A methionine on a helix of the target, a bacterial Uma2 family endonuclease, offered its long nonpolar side chain to a 67-residue minibinder. The structures and outcomes described here were all predicted by computation, and none was measured.

Target sequence: MTTSSLEREATLEDLLEFDGRAELINGEIVPMSPTGHTPVSAAAQVTASLVMWARAHGGGYAYGDGGSFLIRTPRQQVLSPDAAWWVGTPDEHAPVIRGAPVFVVEVRSTTDYGPSAERAMQRKRDLWFAAGVQVLWDVDVLRQQTIRVYRADAPESPATVRRGEVADAEPAVPGWRFAVADLFV

Starting binder: NERSEEEEEEDEEFKEELVELLEEFFEENGLDPEWFKEFARVILQMSAESAEFVFEFAIRNRERLLQ

In silico complex, binder last:
Amino acid sequence: MTTSSLEREATLEDLLEFDGRAELINGEIVPMSPTGHTPVSAAAQVTASLVMWARAHGGGYAYGDGGSFLIRTPRQQVLSPDAAWWVGTPDEHAPVIRGAPVFVVEVRSTTDYGPSAERAMQRKRDLWFAAGVQVLWDVDVLRQQTIRVYRADAPESPATVRRGEVADAEPAVPGWRFAVADLFV
Amino acid sequence: NERSEEEEEEDEEFKEELVELLEEFFEENGLDPEWFKEFARVILQMSAESAEFVFEFAIRNRERLLQ
């Protein structure tokens, strides 16, 4: 018996043939875990707010949880954030969005707590920032009820924005503001 | 995997119904078709569960869409 299947890194083609939602992270197809009502609702609120912003101000495209972004760090990655703001020219026939968004939103599910989860989330943030993401939100709607805002110019020094406060995605989505309380409607 | 394919088809039909309802909502309220296009694009690419929340957001925020 050989280990050739264990040595073969997965590709975009493998991801596109995968049955279910998944990401391509460092040569591995990583299935996306099911998500509950509260994280899904929260991500959708951010997505909808970005749609409103896109029409009112332009400057980019809003994406929800169905957007998959093909990036290089320099390895090929395909990541699917819970919401995003992307600046570029859409290719309506491409199966994935080429290039990193400028703003990424990741909403914690029930399995995103503890030291192992924190390391995995940090590794994914590192990939996003290496690809050119300017701002990333780590949204904790299940426990802390906060948005932890990471910015590319100080990725190890996130700011915490709490329920009752207003978050932004400067400089990625200039002028856009989001009340943390709106995650909970 | 006949059940999985049936579930995916039902989800796509559901999202298409949401888009049809949203189009009617925009027409009935005199809302800018460019808003409709942007919401429809996002709804069709999202998961069905997430798409429903975005649809509901648009309905609830009619007054903001008039501006």
């Amino acid at each position: 018996m050989t280990t050739s299947s264990l040595e073969r890194e997965a590709t975009l083609e493998d991801l596109l043939e995968f049955d279910g939602r998944a990401e391509l992270i460092n040569g591995e197809i990583v299935p996306m875990s099911p998500t509950g009502h509260t994280p899904v609702s929260a991500a959708a609120q951010v997505t909808a707010s970005l749609v409103m912003w896109a029409r009112a101000h332009g400057g980019g495209y809003a994406y929800g949880d169905g957007g998959s972004f093909l990036i290089r760090t320099p390895r090929q990655q395909v990541l699917s954030p819970d919401a995003a703001w992307w600046v570029g020219t859409p290719d309506e026939h491409a199966p994935v969005i080429r290039g990193a968004p400028v703003f990424v939103v990741e909403v914690r599910s029930t399995t995103d707590y503890g030291p192992s989860a924190e390391r995995a989330m940090q590794r994914k943030r590192d990939l996003w920032f290496a690809a050119g993401v300017q701002v990333l939100w780590d949204v904790d709607v299940l426990r802390q009820q906060t948005i932890r805002v990471y910015r590319a110019d100080a990725p190890e020094s996130p700011a915490t924005v709490r329920r009752g406060e207003v978050a932004d995605a400067e400089p990625a989505v200039p002028g856009w503001r989001f009340a943390v309380a709106d995650l909970f409607v | 995997n006949e059940r999985s394919e049936e579930e995916e088809e039902e989800d796509e039909e559901f999202k298409e119904e949401l888009v049809e309802l949203l189009e009617e909502f925009f027409e009935e309220n005199g809302l800018d078709p460019e808003w409709f296009k942007e919401f429809a694009r996002v709804i069709l690419q999202m998961s069905a569960e997430s798409a429903e929340f975005v649809f509901e957001f648009a309905i609830r925020n009619r007054e903001r869409l008039l501006q």

The binder's second and third helices covered a largely nonpolar target surface running from Val40 through Ala44 and Ala48 to Met52. Target Arg55 formed a salt bridge with binder Asp32, and target Asp65 hydrogen-bonded to binder Ser47 and Ser50. Each variant was made in the binder and compared with the parent, the best design up to that point.

The predicted effect of Leu65Met on binding was favorable. Both side chains, on the third helix, lay against target Met52, while binder Glu49 loosened its contact with target Val40. The flexible methionine may have fitted better, though the contacts did not show why. This variant became the parent.

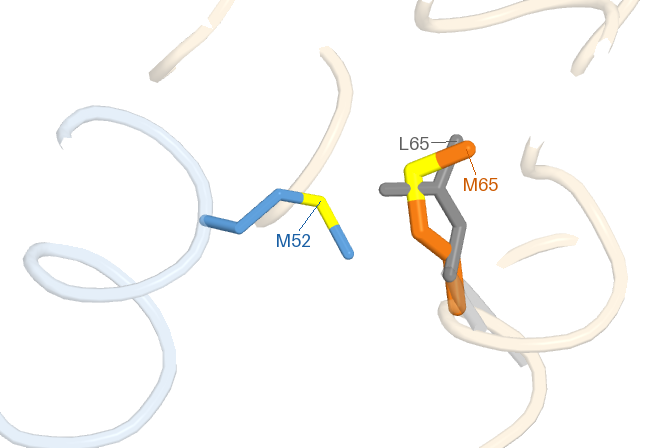
Leu65Met beside target Met52, with the old side chain gray, the new one orange and target residues blue. Only one of the repeated predictions is pictured each time, with dashes for its possible hydrogen bonds; only those that persist from model to model count as bonds in the text.

On a quick pass, Glu2Gly seemed neutral for predicted binding. The N-terminal glutamate had no steady partner, and glycine only grazed target Asp19. The parent was kept.

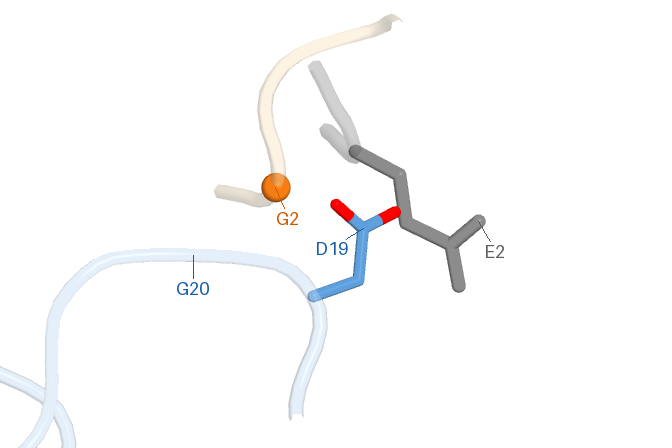
Glu2Gly with target Asp19 and Gly20.

Phe57Met was a large predicted regression from the parent. On the third helix, the ring had spanned target Ala48 and Met52. Methionine kept Ala48 but traded Met52 for target Gln45, and several neighboring contacts shifted. A broad aromatic face probably covered this patch better than a narrow chain.

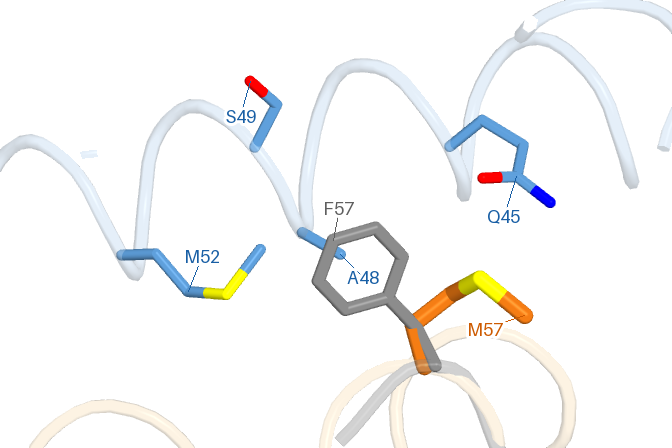
Phe57Met with target Gln45, Ala48, Ser49 and Met52.

With Glu34Asp, Phe39Lys and Phe53Ala in place, modelled engagement was far worse, and the binder could not be placed reliably. Glu34 had lain against target Arg55, Phe39 against target Val51 and Met52, and Phe53 across target His37, Val40, Ser41 and Ala44. Replacing two rings with a charge and a methyl group plausibly removed too much nonpolar surface.

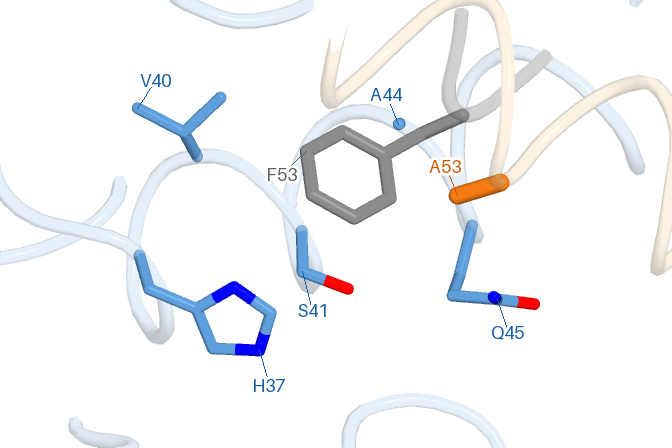
Phe53Ala with target His37, Val40, Ser41, Ala44 and Gln45.

The computed effect of Glu34Arg, Ser50Trp and Phe57Ile was strongly detrimental. Arg34 brought a like charge close to target Arg55. Trp50 kept a hydrogen bond to target Asp65 and reached more of the surrounding surface, but binder positions 57 and 64 both lost target Met52. Repulsion, crowding or the missing ring could each have contributed.

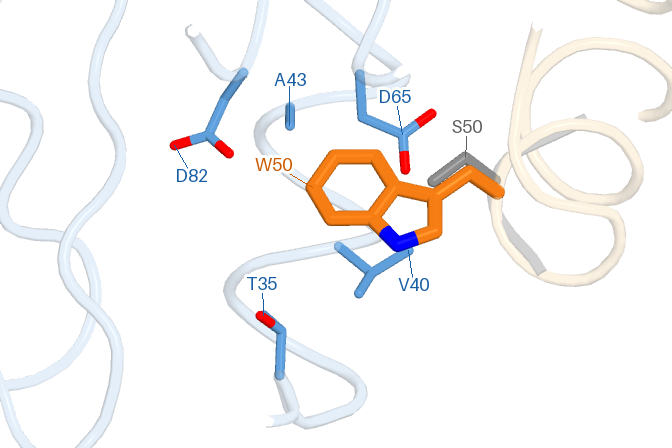
Ser50Trp with target Thr35, Val40, Ala43, Asp65 and Asp82.

Glu49Asp appeared to leave predicted binding unchanged. Both acids, at the start of the third helix, only brushed target Val40, so shortening the side chain probably cost little. It was not carried forward.

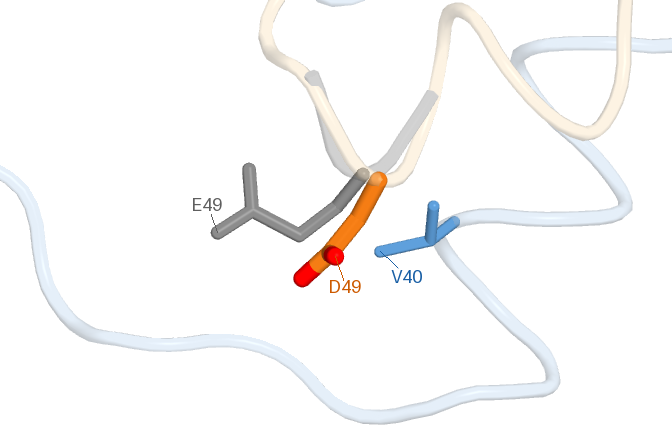
Glu49Asp beside target Val40.

Glu49Arg, Ser50Ala and Arg64Met together brought no predicted change from the parent, which stayed. Arg49 rested more fully on target Val40, and Met64 kept the arginine's contact with target Met52. Ala50 gave up the hydrogen bond to target Asp65, suggesting that this bond was dispensable or its loss was offset.

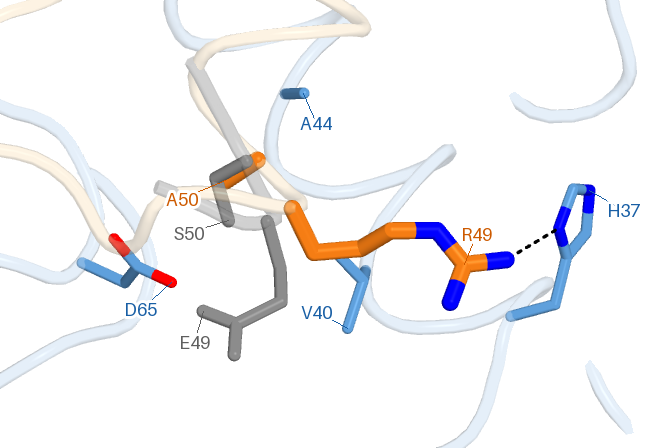
Glu49Arg and Ser50Ala with target His37, Val40, Ala44 and Asp65.

With Glu2Gln, Glu34Tyr and Ser47Asn, the target was engaged about as well as by the parent in the model. Gln2 reached target Asp19, and Tyr34 remained against target Arg55. In the loop between the second and third helices, Asn47 preserved serine's backbone and side-chain hydrogen bonds to target Asp65 and added one to target Arg21. The extra polar contacts yielded no net gain, and the parent stood.

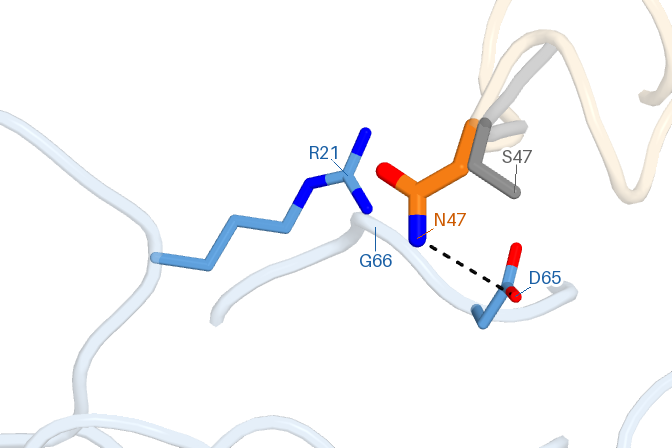
Ser47Asn with target Arg21, Asp65 and Gly66.

The effect of Asp32Leu, Ser47Ala and Val54Ile on predicted binding was severely unfavorable, leaving no trustworthy complex. Leucine could not replace the salt bridge to target Arg55, nor alanine the side-chain hydrogen bond to target Asp65. Isoleucine added bulk where valine had met target Ala44 and Ala48. Their separate costs remained unknown.

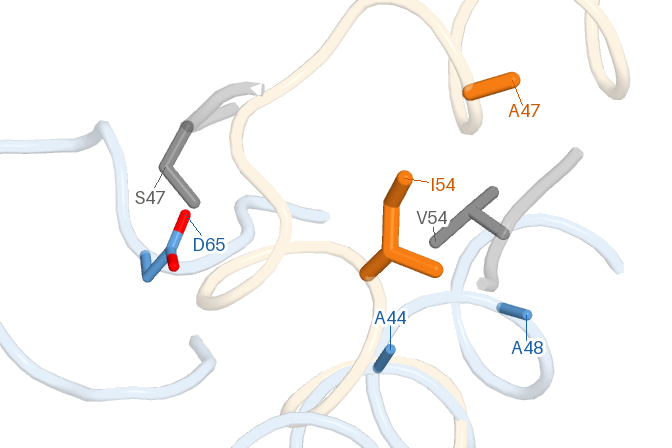
Val54Ile and Ser47Ala laid onto the parent's pose, with target Ala44, Ala48 and Asp65.

Val54Asn seemed to hurt predicted binding badly, and no reliable arrangement emerged. Valine had faced target Ala44 and Ala48 from the third helix. Their methyl groups offer an amide no hydrogen-bond partner, so burying asparagine there was probably costly.

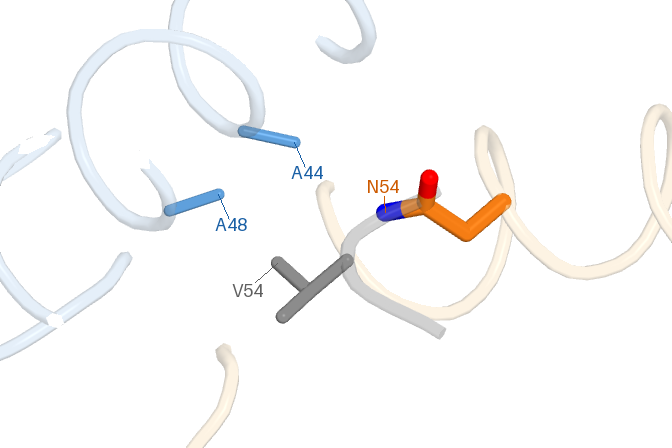
Val54Asn laid onto the parent's pose, with target Ala44 and Ala48.

Gln45Met, Ser50Gly and Phe57Tyr gave a predicted improvement on the parent. Met45, ending the second helix, stayed against target Tyr63 but lost glutamine's hydrogen bond to the backbone of target Gly64. Gly50 gave up the bond to target Asp65, and Tyr57 kept a ring across target Ala48 and Met52. Nonpolar fit may have outweighed the lost bonds, but no single substitution could be credited. All three entered the new parent.

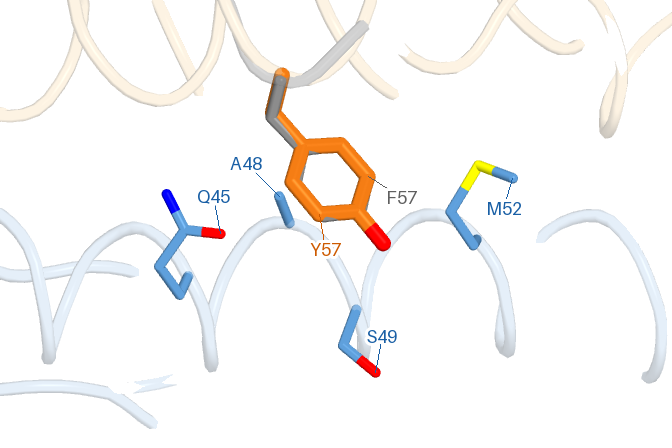
Phe57Tyr with target Gln45, Ala48, Ser49 and Met52.

With Glu38Leu, Phe53Leu and Met65Leu, predicted engagement was worse than the parent's. Leu38, on the second helix, settled against target Arg55, which glutamate had only skimmed. Leu53 lost target His37, and binder Val54 lost target Ala48. Leu65 still met target Met52 but reversed an earlier gain, which may explain part of the decline.

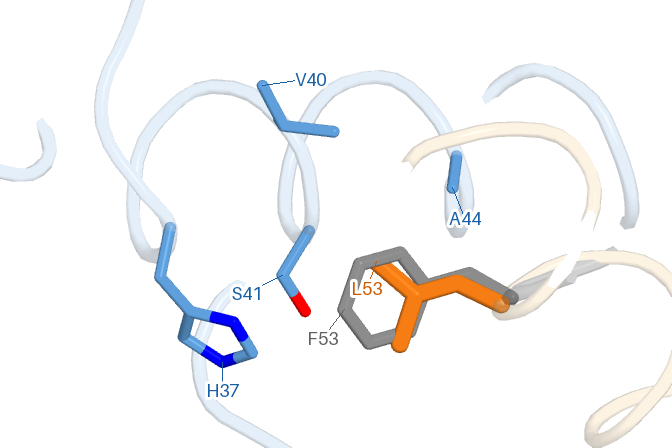
Phe53Leu with target His37, Val40, Ser41 and Ala44.

The computed effect of Glu2Gly, now in the newer parent, was neutral. Glutamate had approached the like charge of target Asp19, whereas glycine made no lasting contact. Any repulsion at this terminus was apparently minor, and the parent was retained.

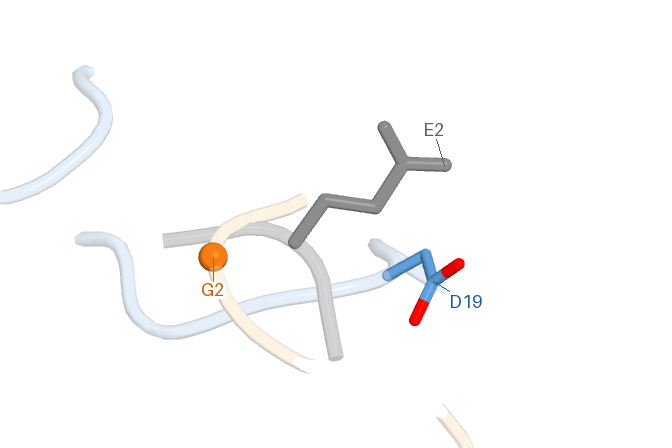
Glu2Gly near target Asp19.

Arg3Lys, Ser47Trp and Tyr57Arg looked very damaging to predicted binding, with no dependable placement of the binder. Arg3 had lacked a steady partner, so the other two substitutions were likelier causes. One forced a bulky ring into the loop that bonded target Asp65, and the other put a charge where a ring had covered target Ala48 and Met52.

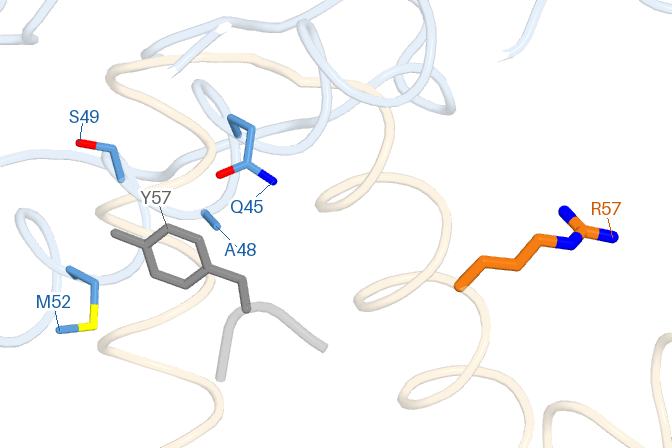
Tyr57Arg laid onto the parent's pose, with target Gln45, Ala48, Ser49 and Met52.

Glu34Asp alone made no predicted difference and was not kept. Aspartate stayed against target Arg55 and added a salt bridge, perhaps redundant where binder Asp32 could already supply one. This made it an unlikely cause of the earlier loss alongside Phe39Lys and Phe53Ala.

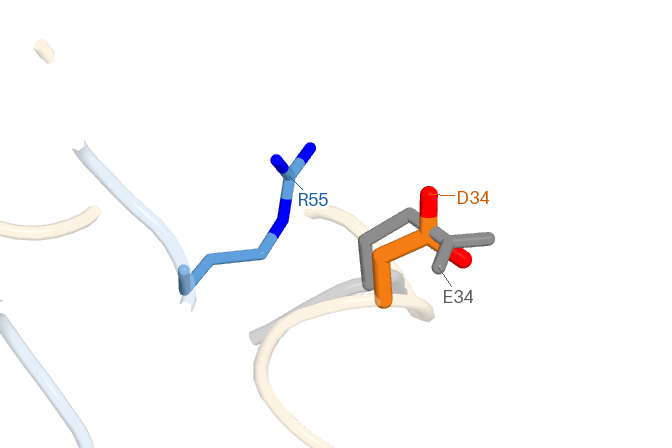
Glu34Asp beside target Arg55.

With Glu34Gly, Trp35Tyr and Phe53Val, the target was engaged better than by the parent in the model. Gly34 largely let go of target Arg55, while Tyr35 kept tryptophan's contacts with target Met52 and Arg55. Val53 left target His37 and Val40, retained Ser41 and Ala44, and gained Gln45. Binder Phe39 now also reached target Ala48, so the smaller side chains may together have let the helices seat more closely. This became the parent.

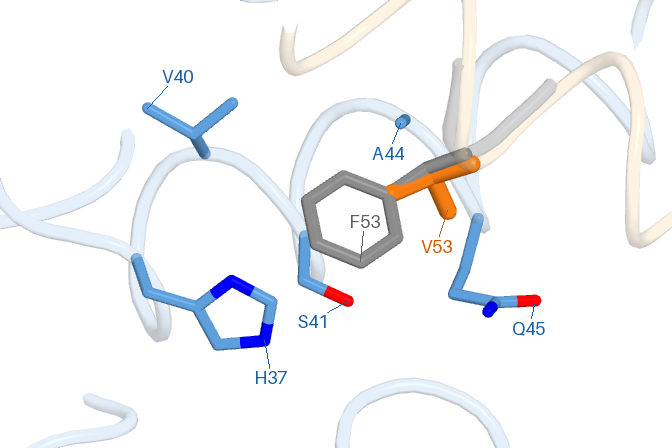
Phe53Val with target His37, Val40, Ser41, Ala44 and Gln45.

The predicted effect of Glu49Tyr, Gly50Ala and Arg64Glu was sharply detrimental, and no credible complex was obtained. Glu49 had hydrogen-bonded to target His37, Gly50 had skimmed target Val40 and Ala44, and Arg64 had rested on target Met52. Alanine at 50 had been tolerated in an earlier variant, but this parent might have left less room, so the cause stayed unresolved.

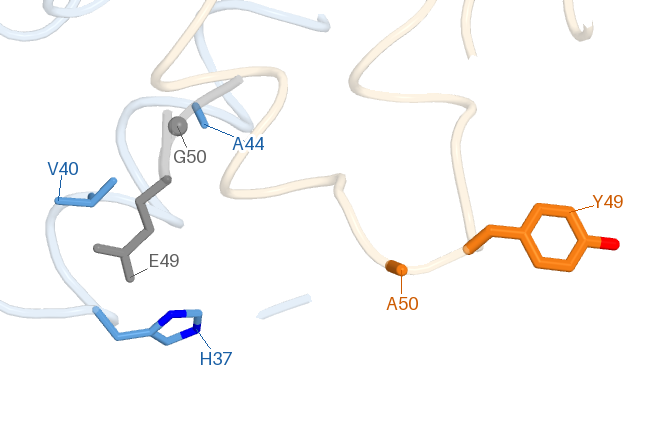
Glu49Tyr and Gly50Ala laid onto the parent's pose, with target His37, Val40 and Ala44.

Arg3Leu, Glu8Lys and Asn29Arg seemed neutral for predicted binding, and the parent stayed. None of the original residues had a steady target contact. Only Lys8, on the first helix, gained one, a salt bridge to target Asp19 that was probably too peripheral to matter.

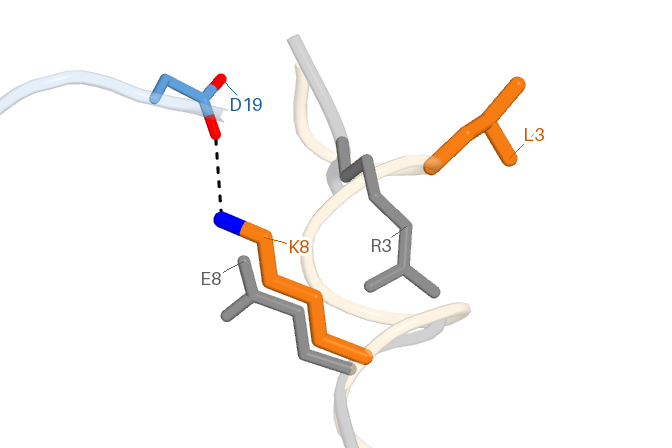
Glu8Lys and Arg3Leu with target Asp19.

The best design combined Glu34Gly, Trp35Tyr, Gln45Met, Ser50Gly, Phe53Val, Phe57Tyr and Leu65Met. Its modelled interface was confident, and its predicted binding was far better than that of the starting binder.

Final binder: NERSEEEEEEDEEFKEELVELLEEFFEENGLDPGYFKEFARVILMMSAEGAEVVFEYAIRNRERMLQ

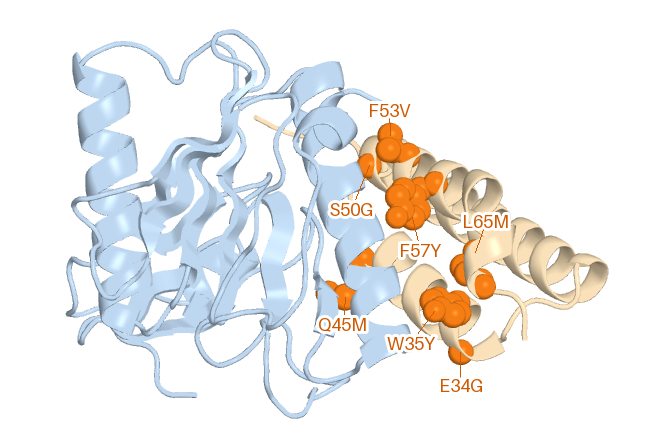
The final complex, with the target pale blue, the binder pale orange and side chains that differ from the start as orange spheres.

Overall, the predictions favored close nonpolar coverage of the target helix bearing Ala44, Ala48, Val51 and Met52. Single substitutions gave the clearest support to an aromatic ring at binder position 57, a compact hydrophobic residue at 54 and methionine at 65. The best design also used binder Tyr35, Phe39, Val42 and Met46 on this surface, and Met45 against target Tyr63. Glycine at 50 and valine at 53 were favored only in combinations, and smaller was not always better, since variants with leucine or alanine at 53 fared worse.

Around that core, the favored designs kept binder Asp32 paired with target Arg55, binder Arg41 bonded to the backbone of target Ala62, and a small polar residue at 47 bonded to target Asp65. Extra salt bridges and N-terminal changes brought no predicted gain. The predictions argued against a polar side chain at 54 or loss of the ring at 57 and, less certainly, against charge at 39, arginine at 34 or tryptophan at 47 or 50.